# Substitutions in a minibinder against the tail protein

Tail protein target: MTDLEMIGQAYVEWYHCNDKIHTVYEELKSHMEDSSPTITDYTDESFKNTLSLLSEKMLNCLHEATQAYDELNGLMLNYLIKQAS

Starting binder: MRRRSILREFFELYDVFWEIIIKPSPEEAERFKRALASDDLERLERLVEYIIDFFDNGGDPPYRSFLKLVRAFVKFLREIAEGDDGR

The predicted pose of the binder on its target:
Amino acid sequence: MTDLEMIGQAYVEWYHCNDKIHTVYEELKSHMEDSSPTITDYTDESFKNTLSLLSEKMLNCLHEATQAYDELNGLMLNYLIKQAS
Amino acid sequence: MRRRSILREFFELYDVFWEIIIKPSPEEAERFKRALASDDLERLERLVEYIIDFFDNGGDPPYRSFLKLVRAFVKFLREIAEGDDGR
Repeated sequence: MTDLEMIGQAYVEWYHCNDKIHTVYEELKSHMEDSSPTITDYTDESFKNTLSLLSEKMLNCLHEATQAYDELNGLMLNYLIKQAS
Repeated sequence: MRRRSILREFFELYDVFWEIIIKPSPEEAERFKRALASDDLERLERLVEYIIDFFDNGGDPPYRSFLKLVRAFVKFLREIAEGDDGR
């Protein structure tokens, strides 16, 4: 597989990781907006359990996106180094 | 009340970062997929040069800041979920 093909595949994967972050973001936004605006809803155990689950999901997505970006960035740097030699 | 104000500001900041940095990526990803499927190396090279130019011309620091923003927001949400007074 060529350097160009590897970069292209890494970009597509990076996009997928960002898309997953956005999906969890929309779930979090919906959970926070669909709940009552009163402070009592933030003390409800079911609300807190769902919030905890979505927050953990987001941390996993952030880890994956960080790895995907570091891979893409490393491939782009390697390509630039080869072009300069 | 302070929590609702923080939530609103986070959602607004997230949407701005998304529009500026991330929103073009679905279209670029489709262009890469098509070029890969057709073995169009000239198009692949142009696409690669474009994304390298994007990140070199200021795309990298905003994306890393976006990830930090989302991580900070998650920390905030976990404090709400845990009910930090320890009862």

All structures and effects on binding came from computational prediction, and none was measured.

## Trial 1: E45I, E49M, D60S

The predicted verdict on E45I, E49M and D60S was greatly reduced binding. On the binder's second helix, I45 added target Y79 to its contact with L4, and M49 reached target M76 and L80. On the third helix, S60 lost the aspartate's hydrogen bond to target Y69. The added hydrophobic contact apparently did not offset other changes, so the starting design remained the running best.

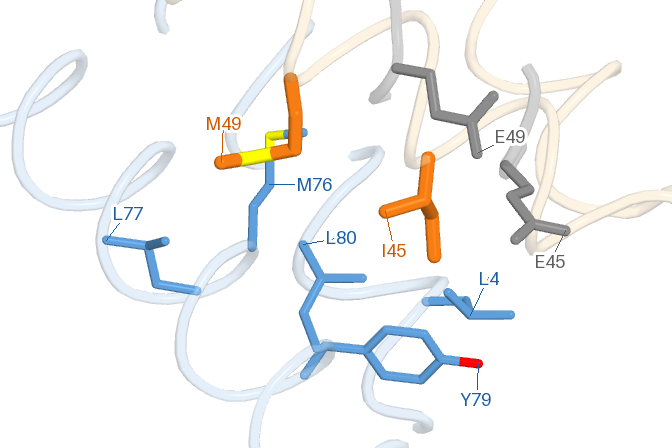
E45I and E49M near target L4, M76, Y79 and L80, with the old binder laid onto the new pose, old side chains in gray, new ones in orange and target residues in blue. Only one of the repeated predictions is pictured each time, with dashes for its possible hydrogen bonds; some don't hold up in repeat predictions, and the text doesn't count them.

## Trial 2: E45M, E49S, I52L

E45M, E49S and I52L weakened predicted binding. Binder position 52 left target M76, Y79 and L80 for W14, Y69 and L72, while M45 moved from target L4 to M76 and L80. S49 only grazed the target. This exchange of partners suggested that the second helix had slid into a less favorable position.

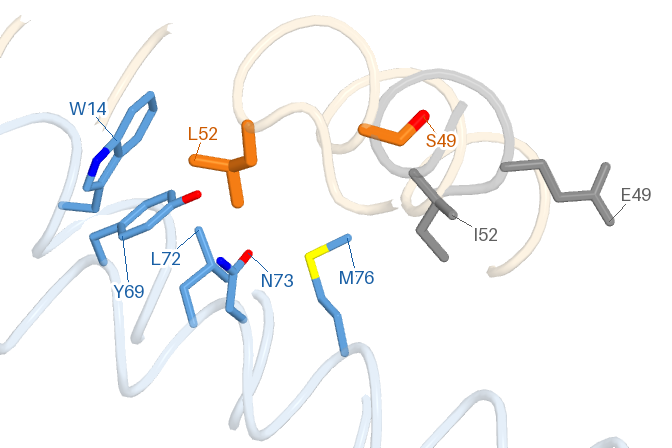
I52L and E49S near target W14, Y69, L72 and M76, with the old binder laid onto the new pose.

## Trial 3: I22A, S25N, L44V

In the model, I22A, S25N and L44V reduced binding. On the binder's first helix, I22 had rested against target W14 and N18, whereas alanine kept only a backbone hydrogen bond to N18. N25 remained peripheral, and V44 shifted from target E5 to L4. Uncovering the tryptophan was a plausible cost.

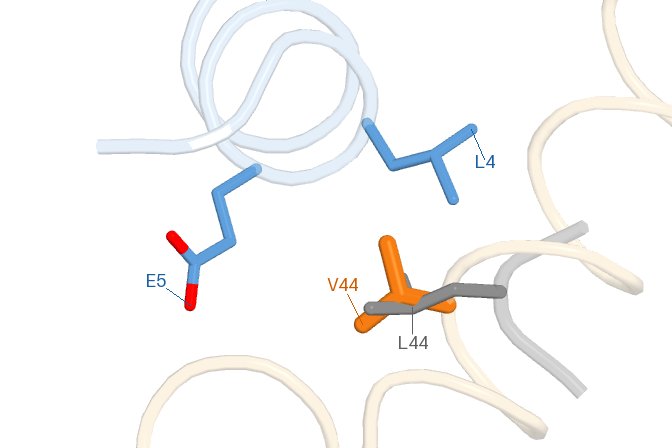
L44V beside target L4 and E5.

## Trial 4: D15E, E28T

Modeling D15E and E28T suggested better binding. Binder E15 kept the hydrogen bond to target Y25 and the salt bridge to K29, and the longer side chain also lay against Y25, although it approached the like-charged target E26. T28 maintained contact with target Y11 while removing a charge beside that ring. Either substitution could have helped, and both were carried forward in the new running best.

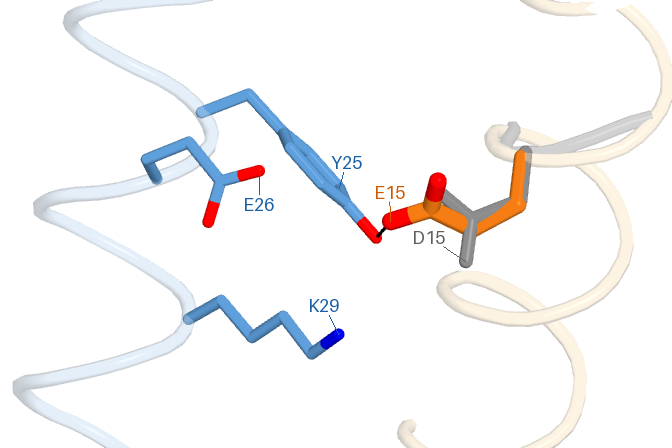
D15E beside target Y25, E26 and K29.

## Trial 5: W18Q, A81Y

The modeled complex suggested that W18Q and A81Y did not appreciably change binding. Binder W18 had covered target N18 and H22, while glutamine only brushed H22. At the end of the third helix, Y81 kept target L51 and traded S52 for M32 and F47. A loss and a gain may have canceled, and the running best stood.

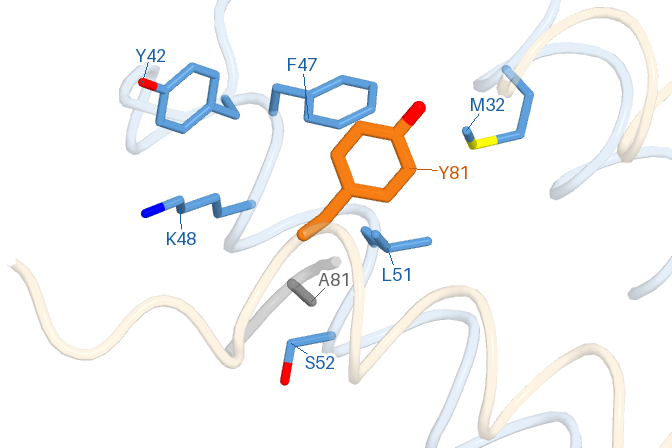
A81Y among target M32, F47, L51 and S52.

## Trial 6: T28I, L36V, R71K

T28I, L36V and R71K left the predicted hold on the target about as it was. Binder I28 still met target Y11, and K71 settled against target L62. The shorter V36 largely withdrew from target E5, G8 and Q9, suggesting that this edge contributed little. None was retained.

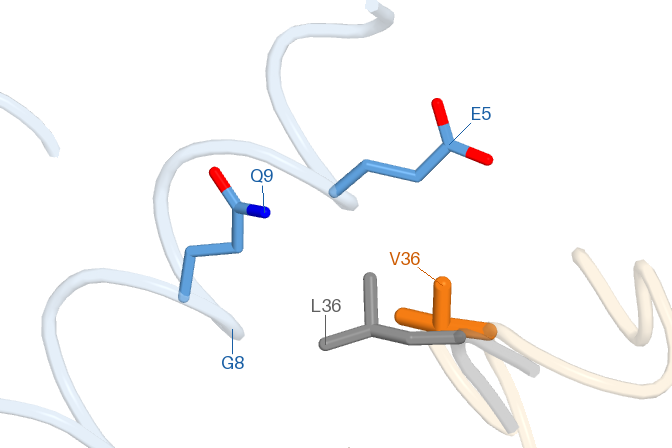
L36V near target E5, G8 and Q9.

## Trial 7: E49S, Y63D

For E49S and Y63D, the computed verdict was sharply reduced binding. Binder Y63 had hydrogen-bonded to target W14 and N18 and nestled against both and Y69. Aspartate kept only its W14 interactions, and binder D60 also let go of target Y69. Since E49 had scarcely met the target, replacing a ring with a small charged group in this aromatic patch seemed the likelier cause.

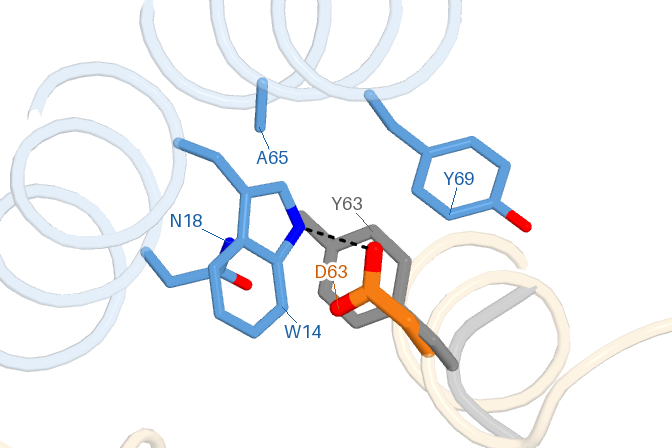
Y63D near target W14, N18 and Y69.

## Trial 8: F11M, D60E

F11M and D60E left predicted binding essentially unchanged, and neither was kept. Binder M11 lost target M32 but preserved the contacts with Y25 and K29, as a sizable nonpolar replacement might. E60 made no lasting contact, so the hydrogen bond to target Y69 appeared dispensable here and was unlikely to explain trial 1 alone.

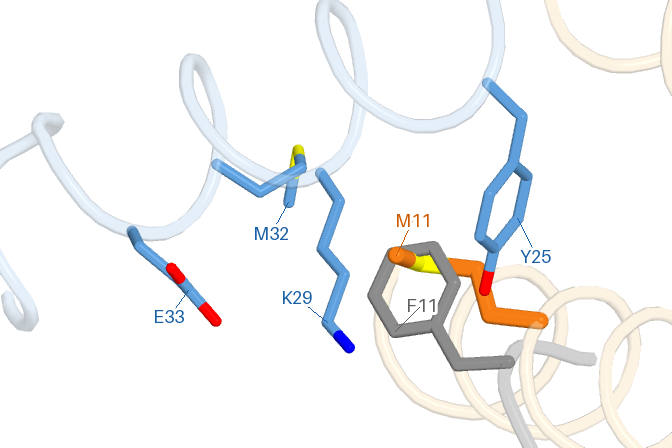
F11M beside target Y25, K29 and M32.

## Trial 9: S25A, A29V, F73L

Together, S25A, A29V and F73L boosted computed binding. Binder A25 moved from target Y11 and W14 to Y15, and V29 added target V12 to the alanine's contacts with Y11 and Y15. F73 had only skimmed target Y25 and L28, whereas leucine fitted against L28 and M58. Closer nonpolar packing at both sites probably helped, though the contributions were not separated. All three entered the running best.

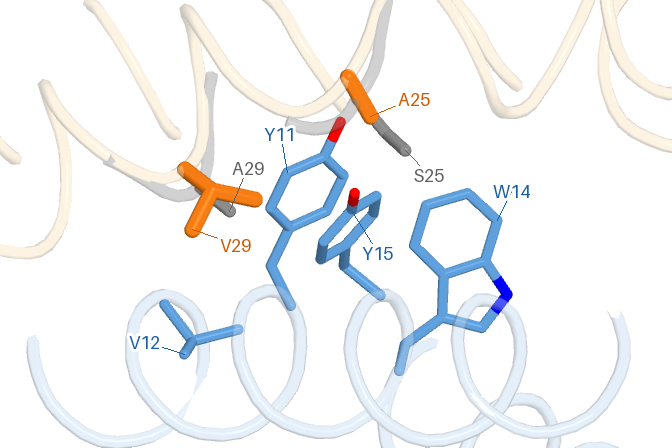
A29V and S25A beside target Y11, V12, W14 and Y15.

## Trial 10: I21V, I51R, D60Y

Predictions for I21V, I51R and D60Y pointed to poorer binding. Binder V21 no longer reached target W14, and R51 brought a charge to the isoleucine's place beside target Y11. Y60 gained packing against target W14 and Y69, but binder I22 lost target W14 and Y15. The new ring may have displaced existing packing.

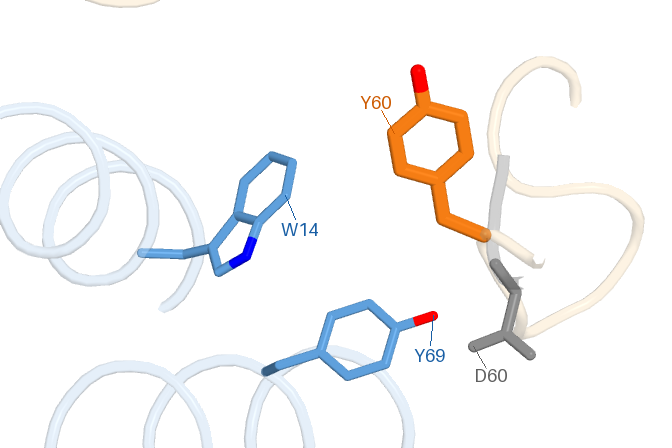
D60Y beside target W14 and Y69.

## Trial 11: P26L, V29K, G86V

The modeled complex indicated that P26L, V29K and G86V made little difference to binding. Binder L26 stayed on target Y15, and K29 kept target Y11, V12 and Y15, presumably through its hydrocarbon stem. Binder position 86, in the terminal loop, stayed clear of the target. The running best was unchanged.

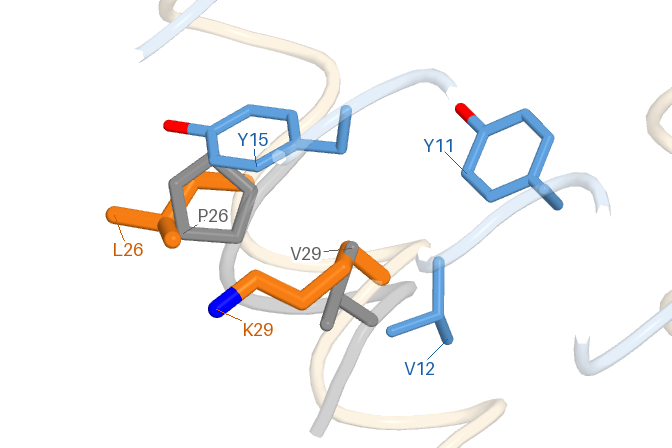
V29K and P26L beside target Y11, V12 and Y15.

## Trial 12: F11S, V29Y, L44Q

F11S, V29Y and L44Q left the binder's predicted hold much looser. Serine hydrogen-bonded to target Y25 but surrendered the phenylalanine's packing against Y25, L28, K29 and M32. Binder Y29 lost target Y11, while Q44 met target L4. Given the earlier tolerance of methionine, lost bulk at binder position 11 was a likely contributor.

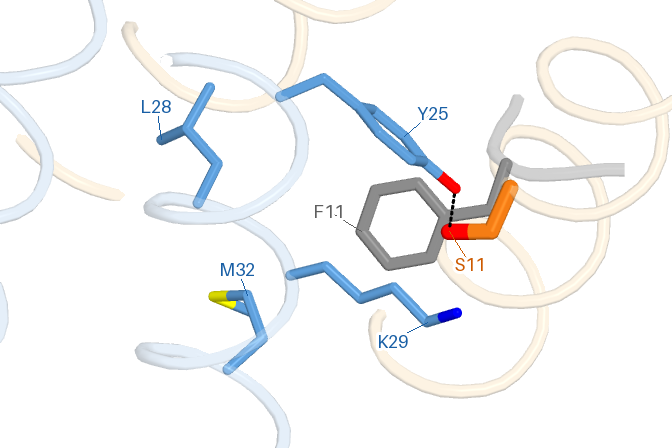
F11S near target Y25, L28, K29 and M32.

## Trial 13: E15D, P26G, V74A

The modeled verdict on E15D, P26G and V74A was roughly unchanged binding, and none was adopted. Binder D15 retained the hydrogen bond to target Y25 without the K29 salt bridge, and G26 drew back from target Y15. A74 still met target M58 and L59 and added a backbone hydrogen bond to S55. Tolerance of this reversal at position 15 cautioned against crediting D15E alone for trial 4.

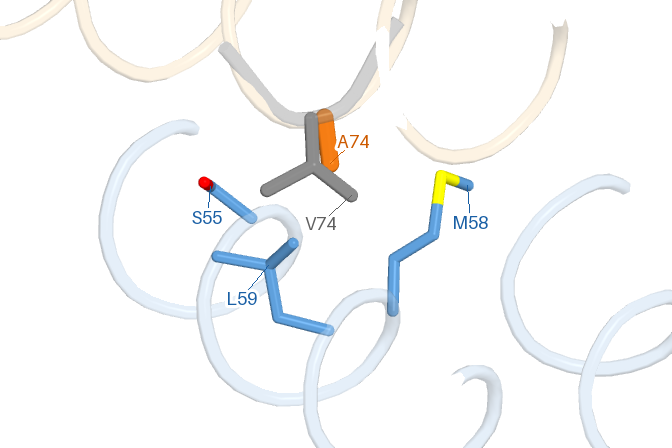
V74A beside target S55, M58 and L59.

## Trial 14: R4L, E15M, E49Q

R4L, E15M and E49Q severely weakened predicted binding, and the binder could not be placed reliably. Previously, binder R4 had lain against target Y42, E15 had engaged target Y25 and K29, and E49 had grazed target Y79. Methionine could not reproduce the glutamate's polar interactions, but without a trustworthy structure the cause stayed unresolved.

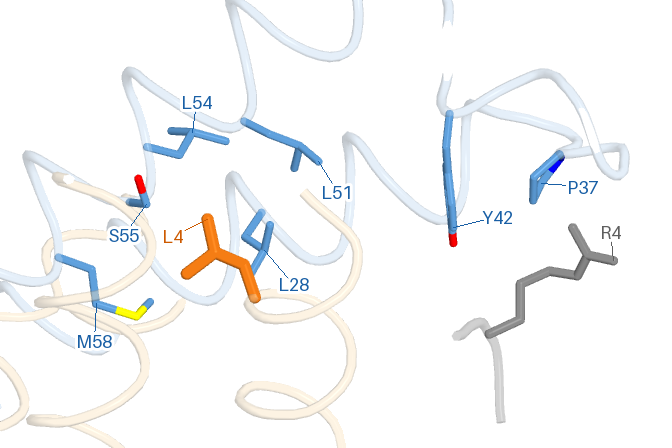
R4L near target P37, Y42 and L51, with the variant laid onto the earlier design's pose.

## Trial 15: F32Q, I51F, D56W

In the prediction, F32Q, I51F and D56W cut binding substantially. Binder Q32 kept target Y11 but lost G8. F51 left target Y11 for W14, Y69, L72, N73 and M76, and W56 reached target L80. Binder I21 and I22 both lost target W14, suggesting that the added bulk disrupted the fit around it.

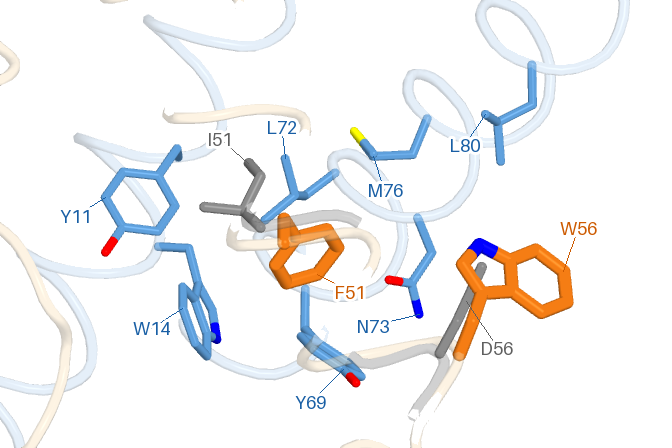
I51F and D56W near target Y11, W14, Y69, M76 and L80.

## Trial 16: R3L, Y14F, F32L

Modeling R3L, Y14F and F32L suggested poorer binding. Binder L3 still met target Y42, and L32 added target V12 to G8 and Y11. F14 kept its packing on target H22 and Y25 and gained I21, but lacked the hydroxyl that had hydrogen-bonded to H22. That loss was a plausible, unisolated cause.

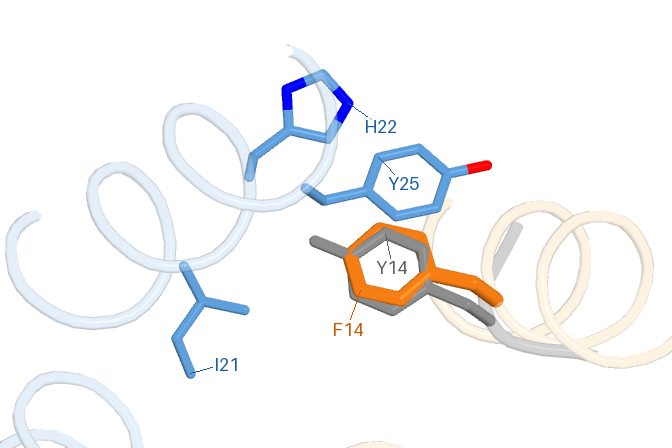
Y14F beside target I21, H22 and Y25.

## What the predictions favor

The best design overall came from trial 9 and carried D15E, S25A, E28T, A29V and F73L.

Final binder: MRRRSILREFFELYEVFWEIIIKPAPETVERFKRALASDDLERLERLVEYIIDFFDNGGDPPYRSFLKLVRALVKFLREIAEGDDGR

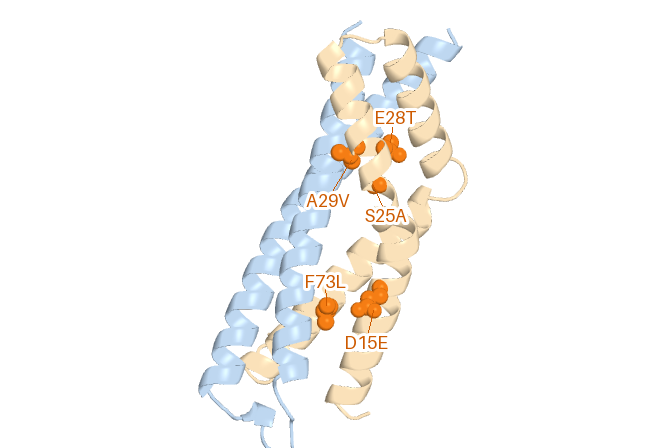
The whole final complex, with the target in pale blue, the binder in pale orange and side chains that differ from the start as orange spheres.

Every trial combined substitutions, so preferences at single positions remained inferences. The predictions favored a largely nonpolar interface with a few well-placed polar groups. On the binder's first helix, that meant a large hydrophobe at 11 against target Y25 and K29, tyrosine at 14 for target H22, and an acid at 15 for target Y25. Around target Y11, W14 and Y15, they favored binder isoleucines at 21, 22 and 51, alanine at 25, valine or lysine at 29, and phenylalanine at 32. Binder I52 covered target M76, Y79 and L80, Y63 engaged target W14, N18 and Y69, and L73 suited target L28 and M58.

The predictions disfavored small polar residues at binder positions 11 and 63, and new aromatic bulk crowding target W14. Every variant replacing binder E49 also fared worse, although its faint contact did not explain why. Binder positions 26, 36, 71, 74 and 86 appeared more forgiving, and additional contacts alone did not ensure better predicted binding.